Nanobody variants against an antibiotic biosynthesis monooxygenase

Target, an antibiotic biosynthesis monooxygenase from Alphaproteobacteria: MTALTIIVEFETHEGREEEFTALIREHARKTLEEEPGCLRFEVIKPIERDGTPIPNKVMVNELYANEAAVTAHENNPRLTRVRAANAPLLKSSRLILARSLSAKTTDQGLTPQQLNASNDD

Starting nanobody, numbered sequentially: QLQLVESGGGLVQAGGSMRLSCAASGTGRLDEMGWHRQAPGKQRELVAKIRLYTTDYDDSVKGRFTISRDNTKNTVYLQMNSLKVEDTAVYYCAADKTPYTDDWYWGQGTQVTVSS

This is the structural model for those sequences.
């Protein structure tokens, strides 16, 4: 079974980043709680090389155990409500679907928690 | 500058079949594509959509309609079988401009008329 990564890059409308960040953090929390096949759902802030946050940009990094786990995520009825709530806040987004090329992920799948629970987040 | 071009509509007798096509041009990979319809005096409603790994259908068309996609051509199809008079509507192709937004690209629509 091959783990699947979904990365989404979001651009918010001016003045809407804090509201969107709160909404997407709650979505991440609920997804991890409700979907056993979601192994990671990290909300991250793009930054410049000097550490300065890039305005109106937010990203998520999602890890799913396999294709069935992505199917379960797509079928979660809460996702419809999340997409509706996101719509007025977002100027654009881009979704990247990827698979791990790690041999351990291919054989058994490792989560950040399995690799190093205290250090990898 | 995404453009969606529907084709395949027209007149068909009840119980018949029809295939709609929608070609997307001028864009890269699309996450979600689908079909909506609007009958006279009614609101536009979802008919079918196709995402990364799932499809969804309105209950009124389940078992009769099939959505499919050819990613190499950025084209989505709607195979409509066992057509009923109540399927008469303008059918619109839709594509998600960007994931997680309410900003859809819409086609111009193609009329499907089902006669008894």
């Amino acid at each position: 079974m091959t783990a699947l990564t979904i990365i989404v890059e979001f651009e918010t409308h001016e003045g809407r980043e804090e509201e969107f960040t709160a909404l997407i953090r709650e979505h991440a929390r609920k997804t991890l709680e409700e979907e056993p096949g979601c192994l990671r759902f990290e909300v991250i802030k793009p930054i410049e090389r000097d550490g300065t946050p890039i305005p109106n940009k937010v990203m998520v990094n999602e890890l799913y155990a396999n294709e069935a786990a992505v199917t379960a995520h797509e079928n979660n009825p809460r996702l419809t409500r999340v997409r509706a709530a996101n719509a007025p806040l977002l100027k654009s987004s881009r979704l990247i679907l990827a698979r791990s090329l790690s041999a351990k992920t291919t054989d058994q799948g490792l989560t950040p928690q399995q690799l190093n629970a205290s250090n990898d987040d | 500058q995404l453009q969606l071009v529907e084709s395949g509509g027209g007149l068909v007798q009840a119980g018949g079949s029809m295939r709609l096509s929608c070609a997307a041009s001028g864009t890269g990979r699309l996450d979600e594509m689908g079909w909506h319809r609007q009958a006279p005096g009614k609101q536009r409603e979802l008919v079918a959509k196709i995402r990364l790994y799932t499809t969804d259908y309105d209950d009124s068309v389940k078992g009769r309609f099939t959505i499919s996609r050819d990613n190499t051509k950025n084209t989505v199809y709607l195979q409509m079988n066992s057509l009923k008079v109540e399927d008469t509507a303008v059918y619109y192709c839709a594509a998600d401009k960007t994931p997680y937004t309410d900003d859809w690209y819409w086609g111009q629509g193609t009329q499907v008329t089902v006669s008894s």

All structures and changes in binding described here are predictions, not measurements.

Step 1. R51→G removes a CDR2 side chain that lies against target E74 and hydrogen-bonds to its backbone. The predicted effect on binding is strongly unfavorable. The variant cannot be placed reliably on the target. Glycine probably both gives up the E74 contact and loosens the loop.

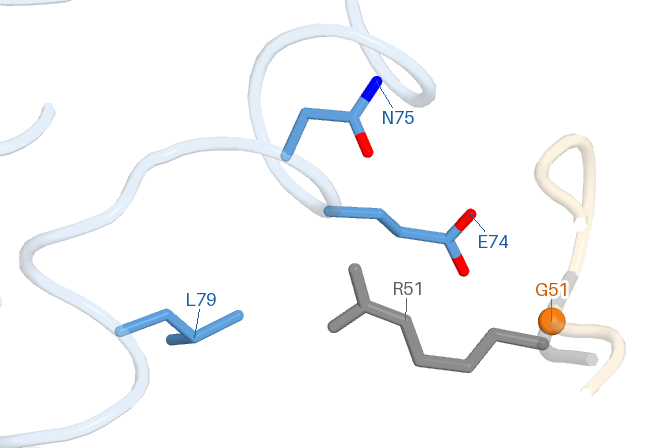
R51→G near target E74, N75 and L79, with the old side chain gray, the new one orange and target residues blue. In every panel, a dashed line is a polar contact in that particular model; the text counts only contacts that most of the models share.

Step 2. D31→Y + L52→N + T98→L alters all three CDRs. D31 grazes target R83 and L95, the L52 backbone bonds to target E74, and T98 rests on target S92 and S93. With these installed, the nanobody is expected to be a far inferior binder. No dependable bound structure emerges, so the loss cannot be traced to one edit.

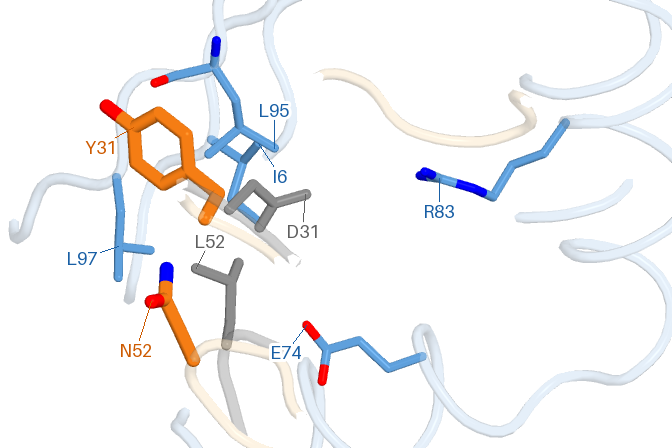
D31→Y + L52→N, overlaid on the incumbent's pose, near target I6, E74, R83 and L95.

Step 3. R51→Q + L52→W + T101→S replaces two CDR2 partners of target E74 and a CDR3 residue touching target L90. The set seems to leave predicted affinity intact. Q51 still meets target E74, W52 reaches target L97, and the S101 backbone bonds to target R83. Binder Y100 adds hydrogen bonds to target H27 and H73. These gains may offset the two bonds lost at E74.

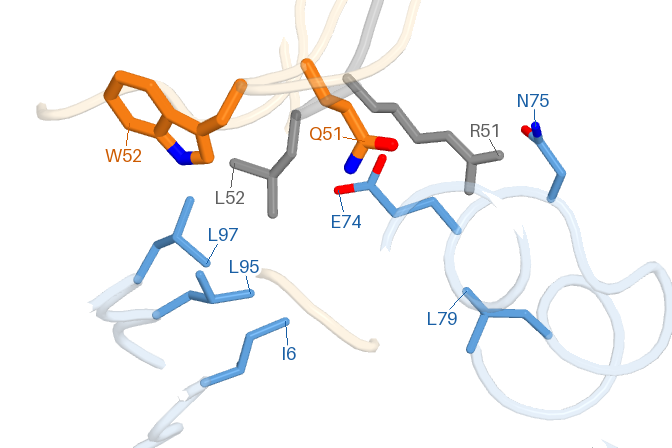
R51→Q + L52→W near target E74, N75, L95 and L97.

Step 4. T101→V swaps a hydroxyl for a methyl beside target L90. The computed effect is essentially nil. V101 touches target N86, A87 and L90, but the wider contact brings no benefit, which suggests that this position accepts either a polar or a nonpolar small residue.

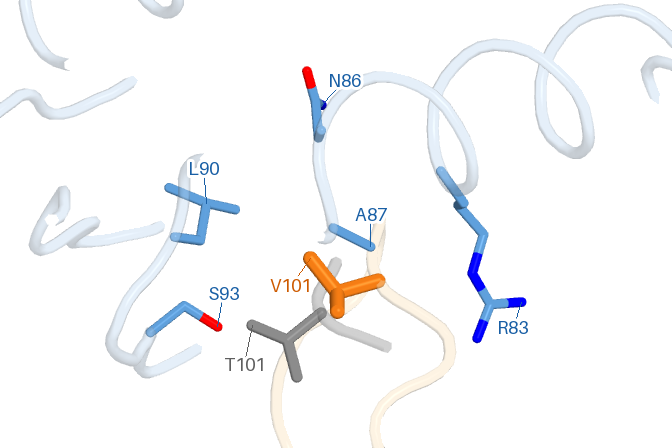
T101→V near target N86, A87 and L90.

Step 5. E32→R + Y53→G + P99→A edits three contact residues. E32 forms a salt bridge with target R83, Y53 covers target L4, E67, V70 and L97, and P99 meets target S93 and L95. With these installed, the design is predicted to bind far more weakly. It finds no convincing position on the target. Charge repulsion at R83 and loss of the ring at binder position 53 are both plausible causes.

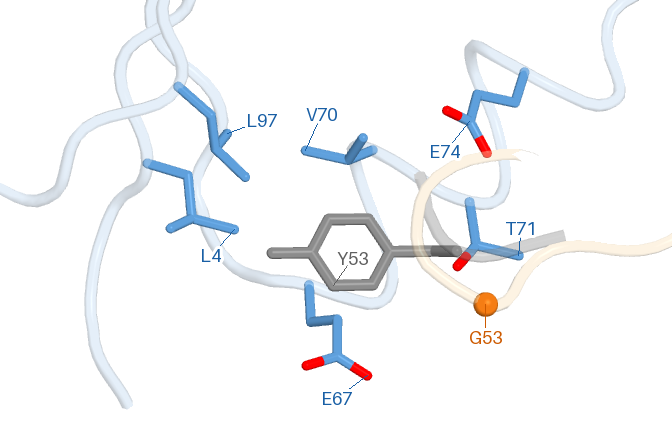
Y53→G, overlaid on the incumbent's pose, near target L4, E67, V70 and L97.

Step 6. R29→I + D96→L + D103→N removes three charges. R29 in CDR1 and D103 in CDR3 have no lasting target contact, while D96 pairs with target R83. The set seems to enhance predicted affinity, and the variant becomes the incumbent. The new contacts are light: I29 with target L95 and L97, L96 with target R83, and N103 with target A87. Binder R51 and Y100 gain hydrogen bonds to target N75 and H27, respectively. Isoleucine may suit the two strand leucines better than arginine does, though no single edit can be credited.

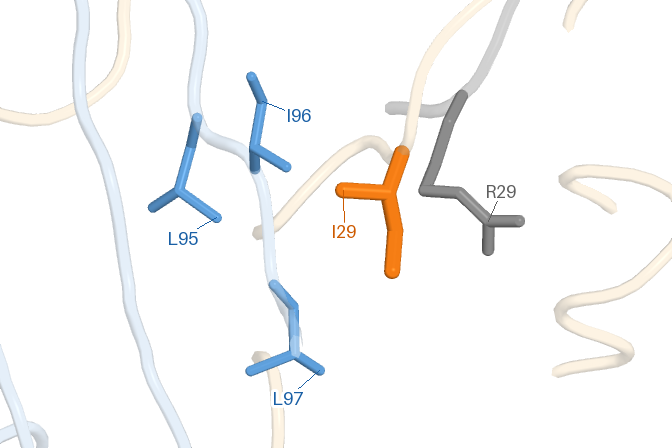
R29→I near target L95, I96 and L97.

Step 7. I29→V shortens the side chain that brushes target L95 and L97. The prediction is no real effect, and I29 stays. V29 has no persistent contact, and binder T98 leaves target L90. Both contacts appear to contribute little here.

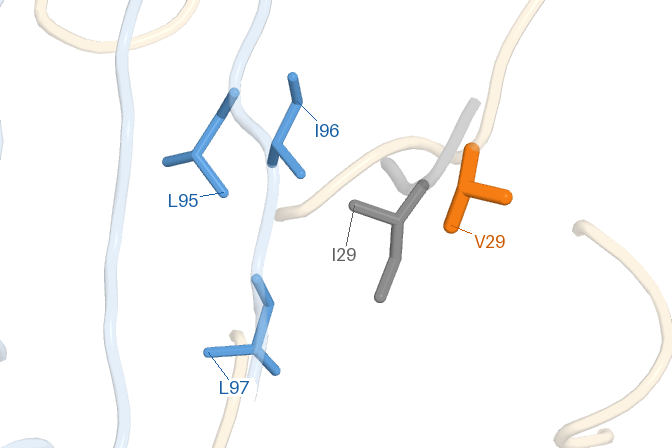
I29→V near target L95, I96 and L97.

Step 8. Y100→L + T101→E + D102→F rewrites the middle of CDR3. Y100 lies against target V8 and F10 and hydrogen-bonds to target H27, E62 and H73. T101 touches target N86, A87 and L90, and D102 skims the same helix as the first two. With these installed, the nanobody is expected to be much inferior. No reliable complex forms in the prediction. Leucine supplies neither tyrosine's ring nor its hydroxyl, making it a likely but unproven cause.

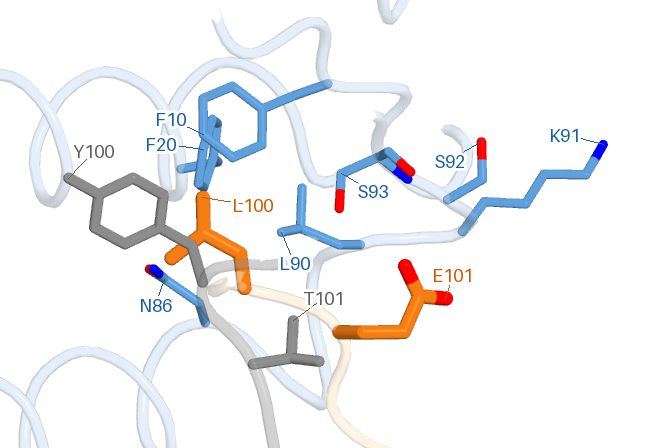
Y100→L + T101→E, overlaid on the incumbent's pose, near target F10, N86, L90 and S93.

Step 9. D31→M + E32→Y + L52→V changes CDR1 and CDR2. D31 touches target L95, E32 pairs with target R83, and L52 contacts target V70, E74 and L95. The set seems to diminish predicted affinity sharply, and the binding mode becomes uncertain. As in step 5, the E32 salt bridge is removed, but again other edits could be responsible.

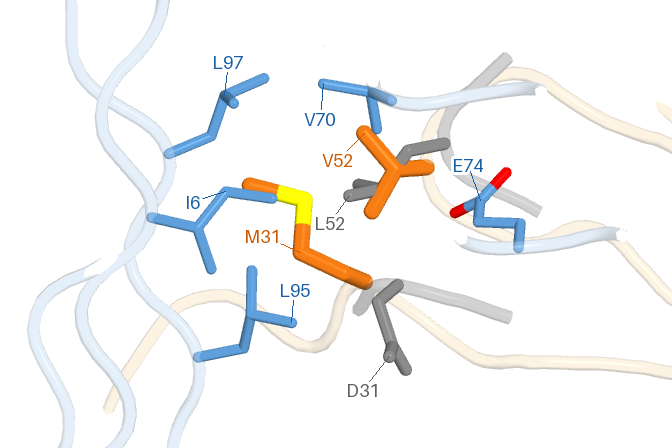
D31→M + L52→V near target V70, E74 and L95.

Step 10. R51→S + T98→S + P99→Y replaces the arginine bonded to target E74 and N75, and two CDR3 residues lying along target L90 and S92 to L95. The predicted effect is neutral, so the incumbent stays. S51 still touches target E74, and S98 hydrogen-bonds to target S93. Y99 keeps the backbone bond to S93 and reaches target V8 and F10, while binder Y100 loses V8. Contacts seem to be traded more than added.

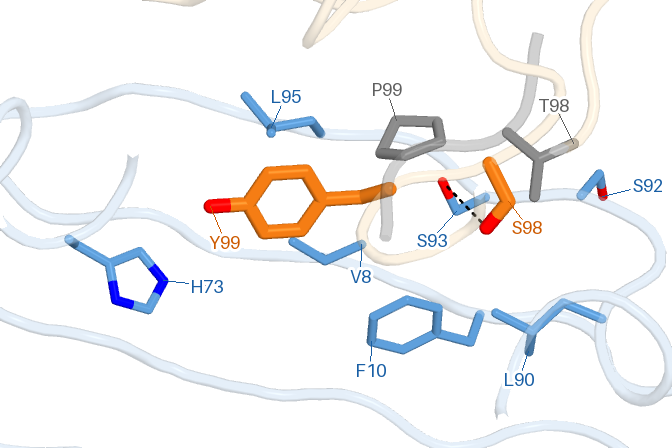
T98→S + P99→Y near target V8, F10, S93 and L95.

Step 11. D102→I replaces a CDR3 acid in glancing contact with target R83, A84 and A87. With it installed, the design is predicted to be a superior binder and becomes the incumbent. I102 settles against target R83 and A87, probably because its hydrocarbon suits the arginine's aliphatic stem and the alanine's methyl. Elsewhere, binder T98 gains a hydrogen bond to target S93, and binder R51 loses one to target N75.

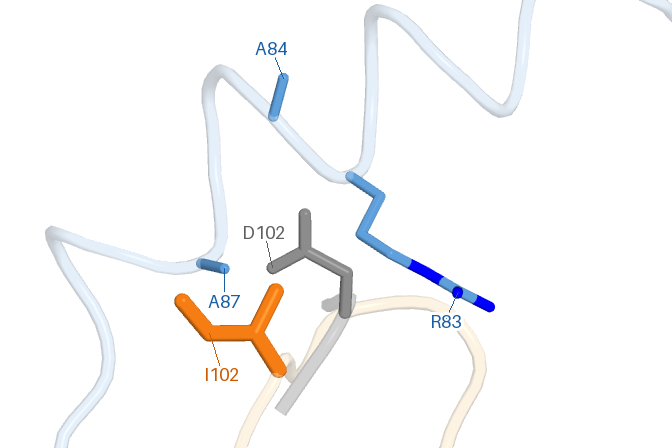
D102→I near target R83, A84 and A87.

Step 12. Y53→F takes the hydroxyl off the CDR2 ring resting on target L4, E67 and V70. The edit seems to diminish predicted affinity. F53 keeps the same neighbors and the backbone bond to target E74, so the contacts do not explain the drop.

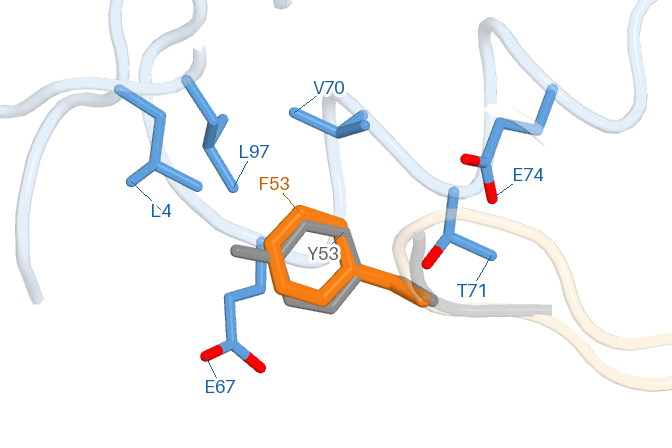
Y53→F near target L4, E67, V70 and E74.

Step 13. R51→Y + T98→S + P99→Q changes residues that hydrogen-bond to target E74, S93 and R83, respectively. The computed effect is strongly unfavorable, with no trustworthy bound arrangement. Serine at 98 is tolerated in step 10, so suspicion falls more on a bulky ring at 51 or a flexible polar residue at 99.

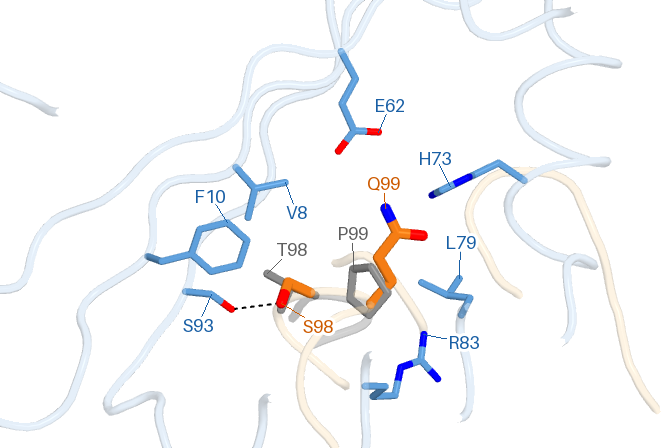
T98→S + P99→Q near target V8, F10, R83 and S93.

Step 14. I29→V + D31→F + T54→Y edits CDR1 and CDR2. I29 now rests on target L95 and L97, and D31 sits near the like charge of target E74. T54 touches target T71 and bonds to E74 through both side chain and backbone. With these installed, the nanobody is expected to be an inferior binder. V29 keeps only L95, F31 lies against E74, and Y54 meets target T71 and N75 but lacks the side-chain bond. The added rings may not repay those losses.

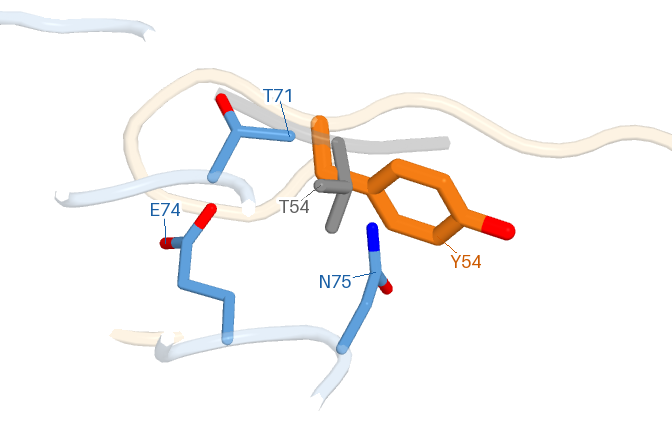
T54→Y near target T71, E74 and N75.

Step 15. Y53→N + T101→D + N103→L replaces the ring on target L4, E67 and V70, plus two CDR3 residues in faint contact with target R83, A87, K91 and S93. The set seems to diminish predicted affinity greatly, leaving no well-defined complex. A small polar asparagine probably covers the target's leucine and valine poorly, though the other edits may contribute.

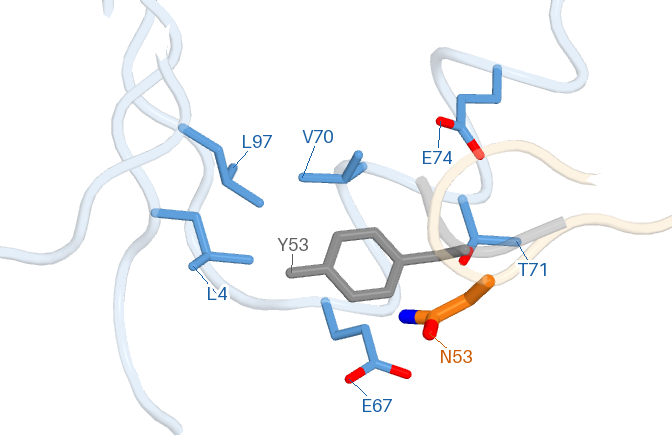
Y53→N, overlaid on the incumbent's pose, near target L4, E67 and V70.

Step 16. Y53→K alone puts a positive charge where the ring meets target L4, E67 and V70. The predicted effect is strongly unfavorable, and the binder has no settled placement. Despite the nearby target acids E67 and E74, this patch appears to need a flat nonpolar face more than a complementary charge.

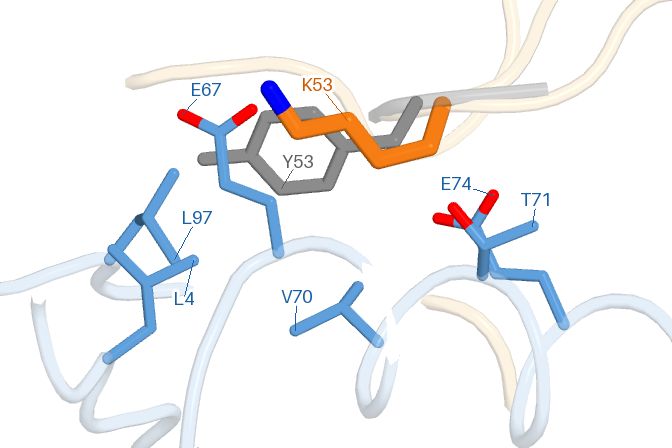
Y53→K near target L4, E67, V70 and E74.

Step 17. T98→E + T101→M + N103→D adds two acids to CDR3. T98 hydrogen-bonds to target S93 and lies along target R94 and L95, while T101 and N103 make only marginal contacts. With these installed, the design is expected to be far inferior. E98 touches target S92 and S93 without that bond, M101 meets target L90 and S92, and D103 holds no contact. Binder P99 and I102 lose contacts with target R83, and binder Y100 leaves target V8, suggesting a costly shift of the loop.

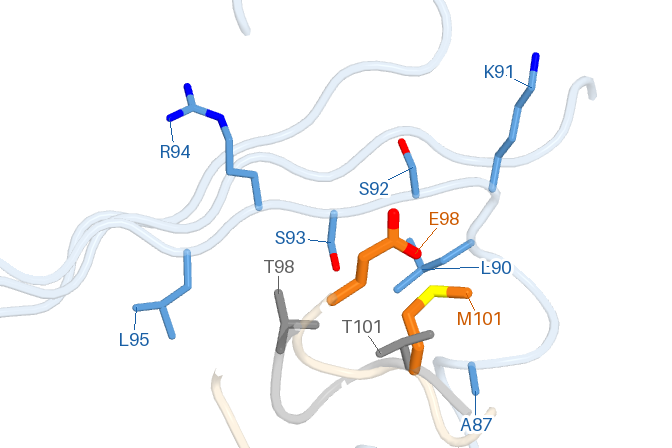
T98→E + T101→M near target L90, S92, S93 and R94.

Step 18. D31→A + Y53→F + I102→D removes the acid near target E74, trims the ring on target L4, E67 and V70, and restores aspartate where isoleucine meets target R83 and A87. The set seems to enhance predicted affinity, and the variant becomes the incumbent. A31 grazes target E74 and L95, F53 adds target L97, and D102 bonds backbone to backbone with target R83. Binder R51 and Y100 gain bonds to target N75 and E62, while binder positions 53 and 54 lose theirs to E74. Steps 11 and 12 favor I102 and Y53 individually, so relief of repulsion at 31 is a plausible driver, although it is never isolated.

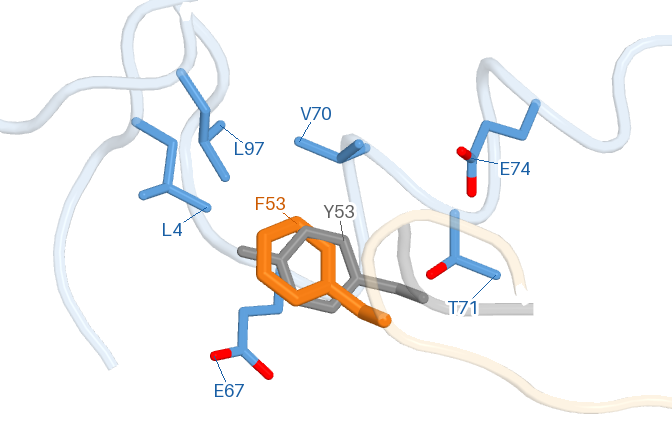
Y53→F near target L4, E67, V70 and L97.

The best design overall carries R29→I + D31→A + Y53→F + D96→L + D103→N and is predicted to bind far better than the start: QLQLVESGGGLVQAGGSMRLSCAASGTGILAEMGWHRQAPGKQRELVAKIRLFTTDYDDSVKGRFTISRDNTKNTVYLQMNSLKVEDTAVYYCAALKTPYTDNWYWGQGTQVTVSS

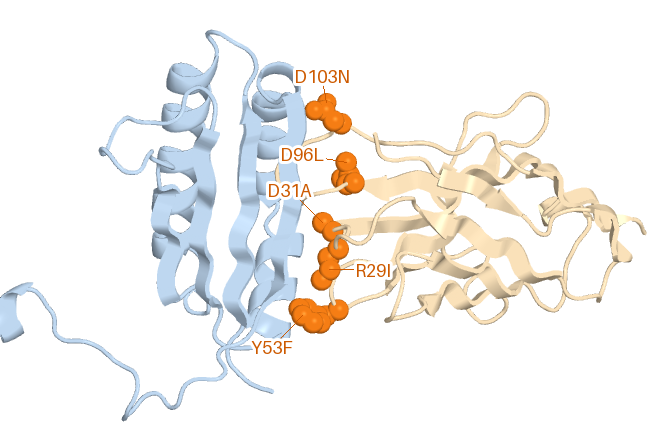
The final complex, with the target pale blue, the binder pale orange and side chains that differ from the start as orange spheres.

The predictions favor a binder with two aromatic anchors. Position 53 needs a ring over target L4, V70 and L97, with tyrosine or phenylalanine preferred according to context. Y100 sets its ring against target V8 and F10 and hydrogen-bonds to target E62 and H73, although it is never edited alone.

Around these anchors, binder position 51 should keep a side chain against target E74. Arginine serves, and glutamine and serine are tolerated in combinations. A small hydroxyl residue at binder position 98 fits the target strand at S93, and position 102 can engage target R83 through either nonpolar packing or its backbone. The best design is uncharged at binder positions 29, 31, 96 and 103.

The clearest things to avoid in the binder are glycine at 51 and lysine at 53. Combined edits also argue, less directly, against other non-aromatic residues at 53, replacement of E32 or Y100, and acids at 98 or 101.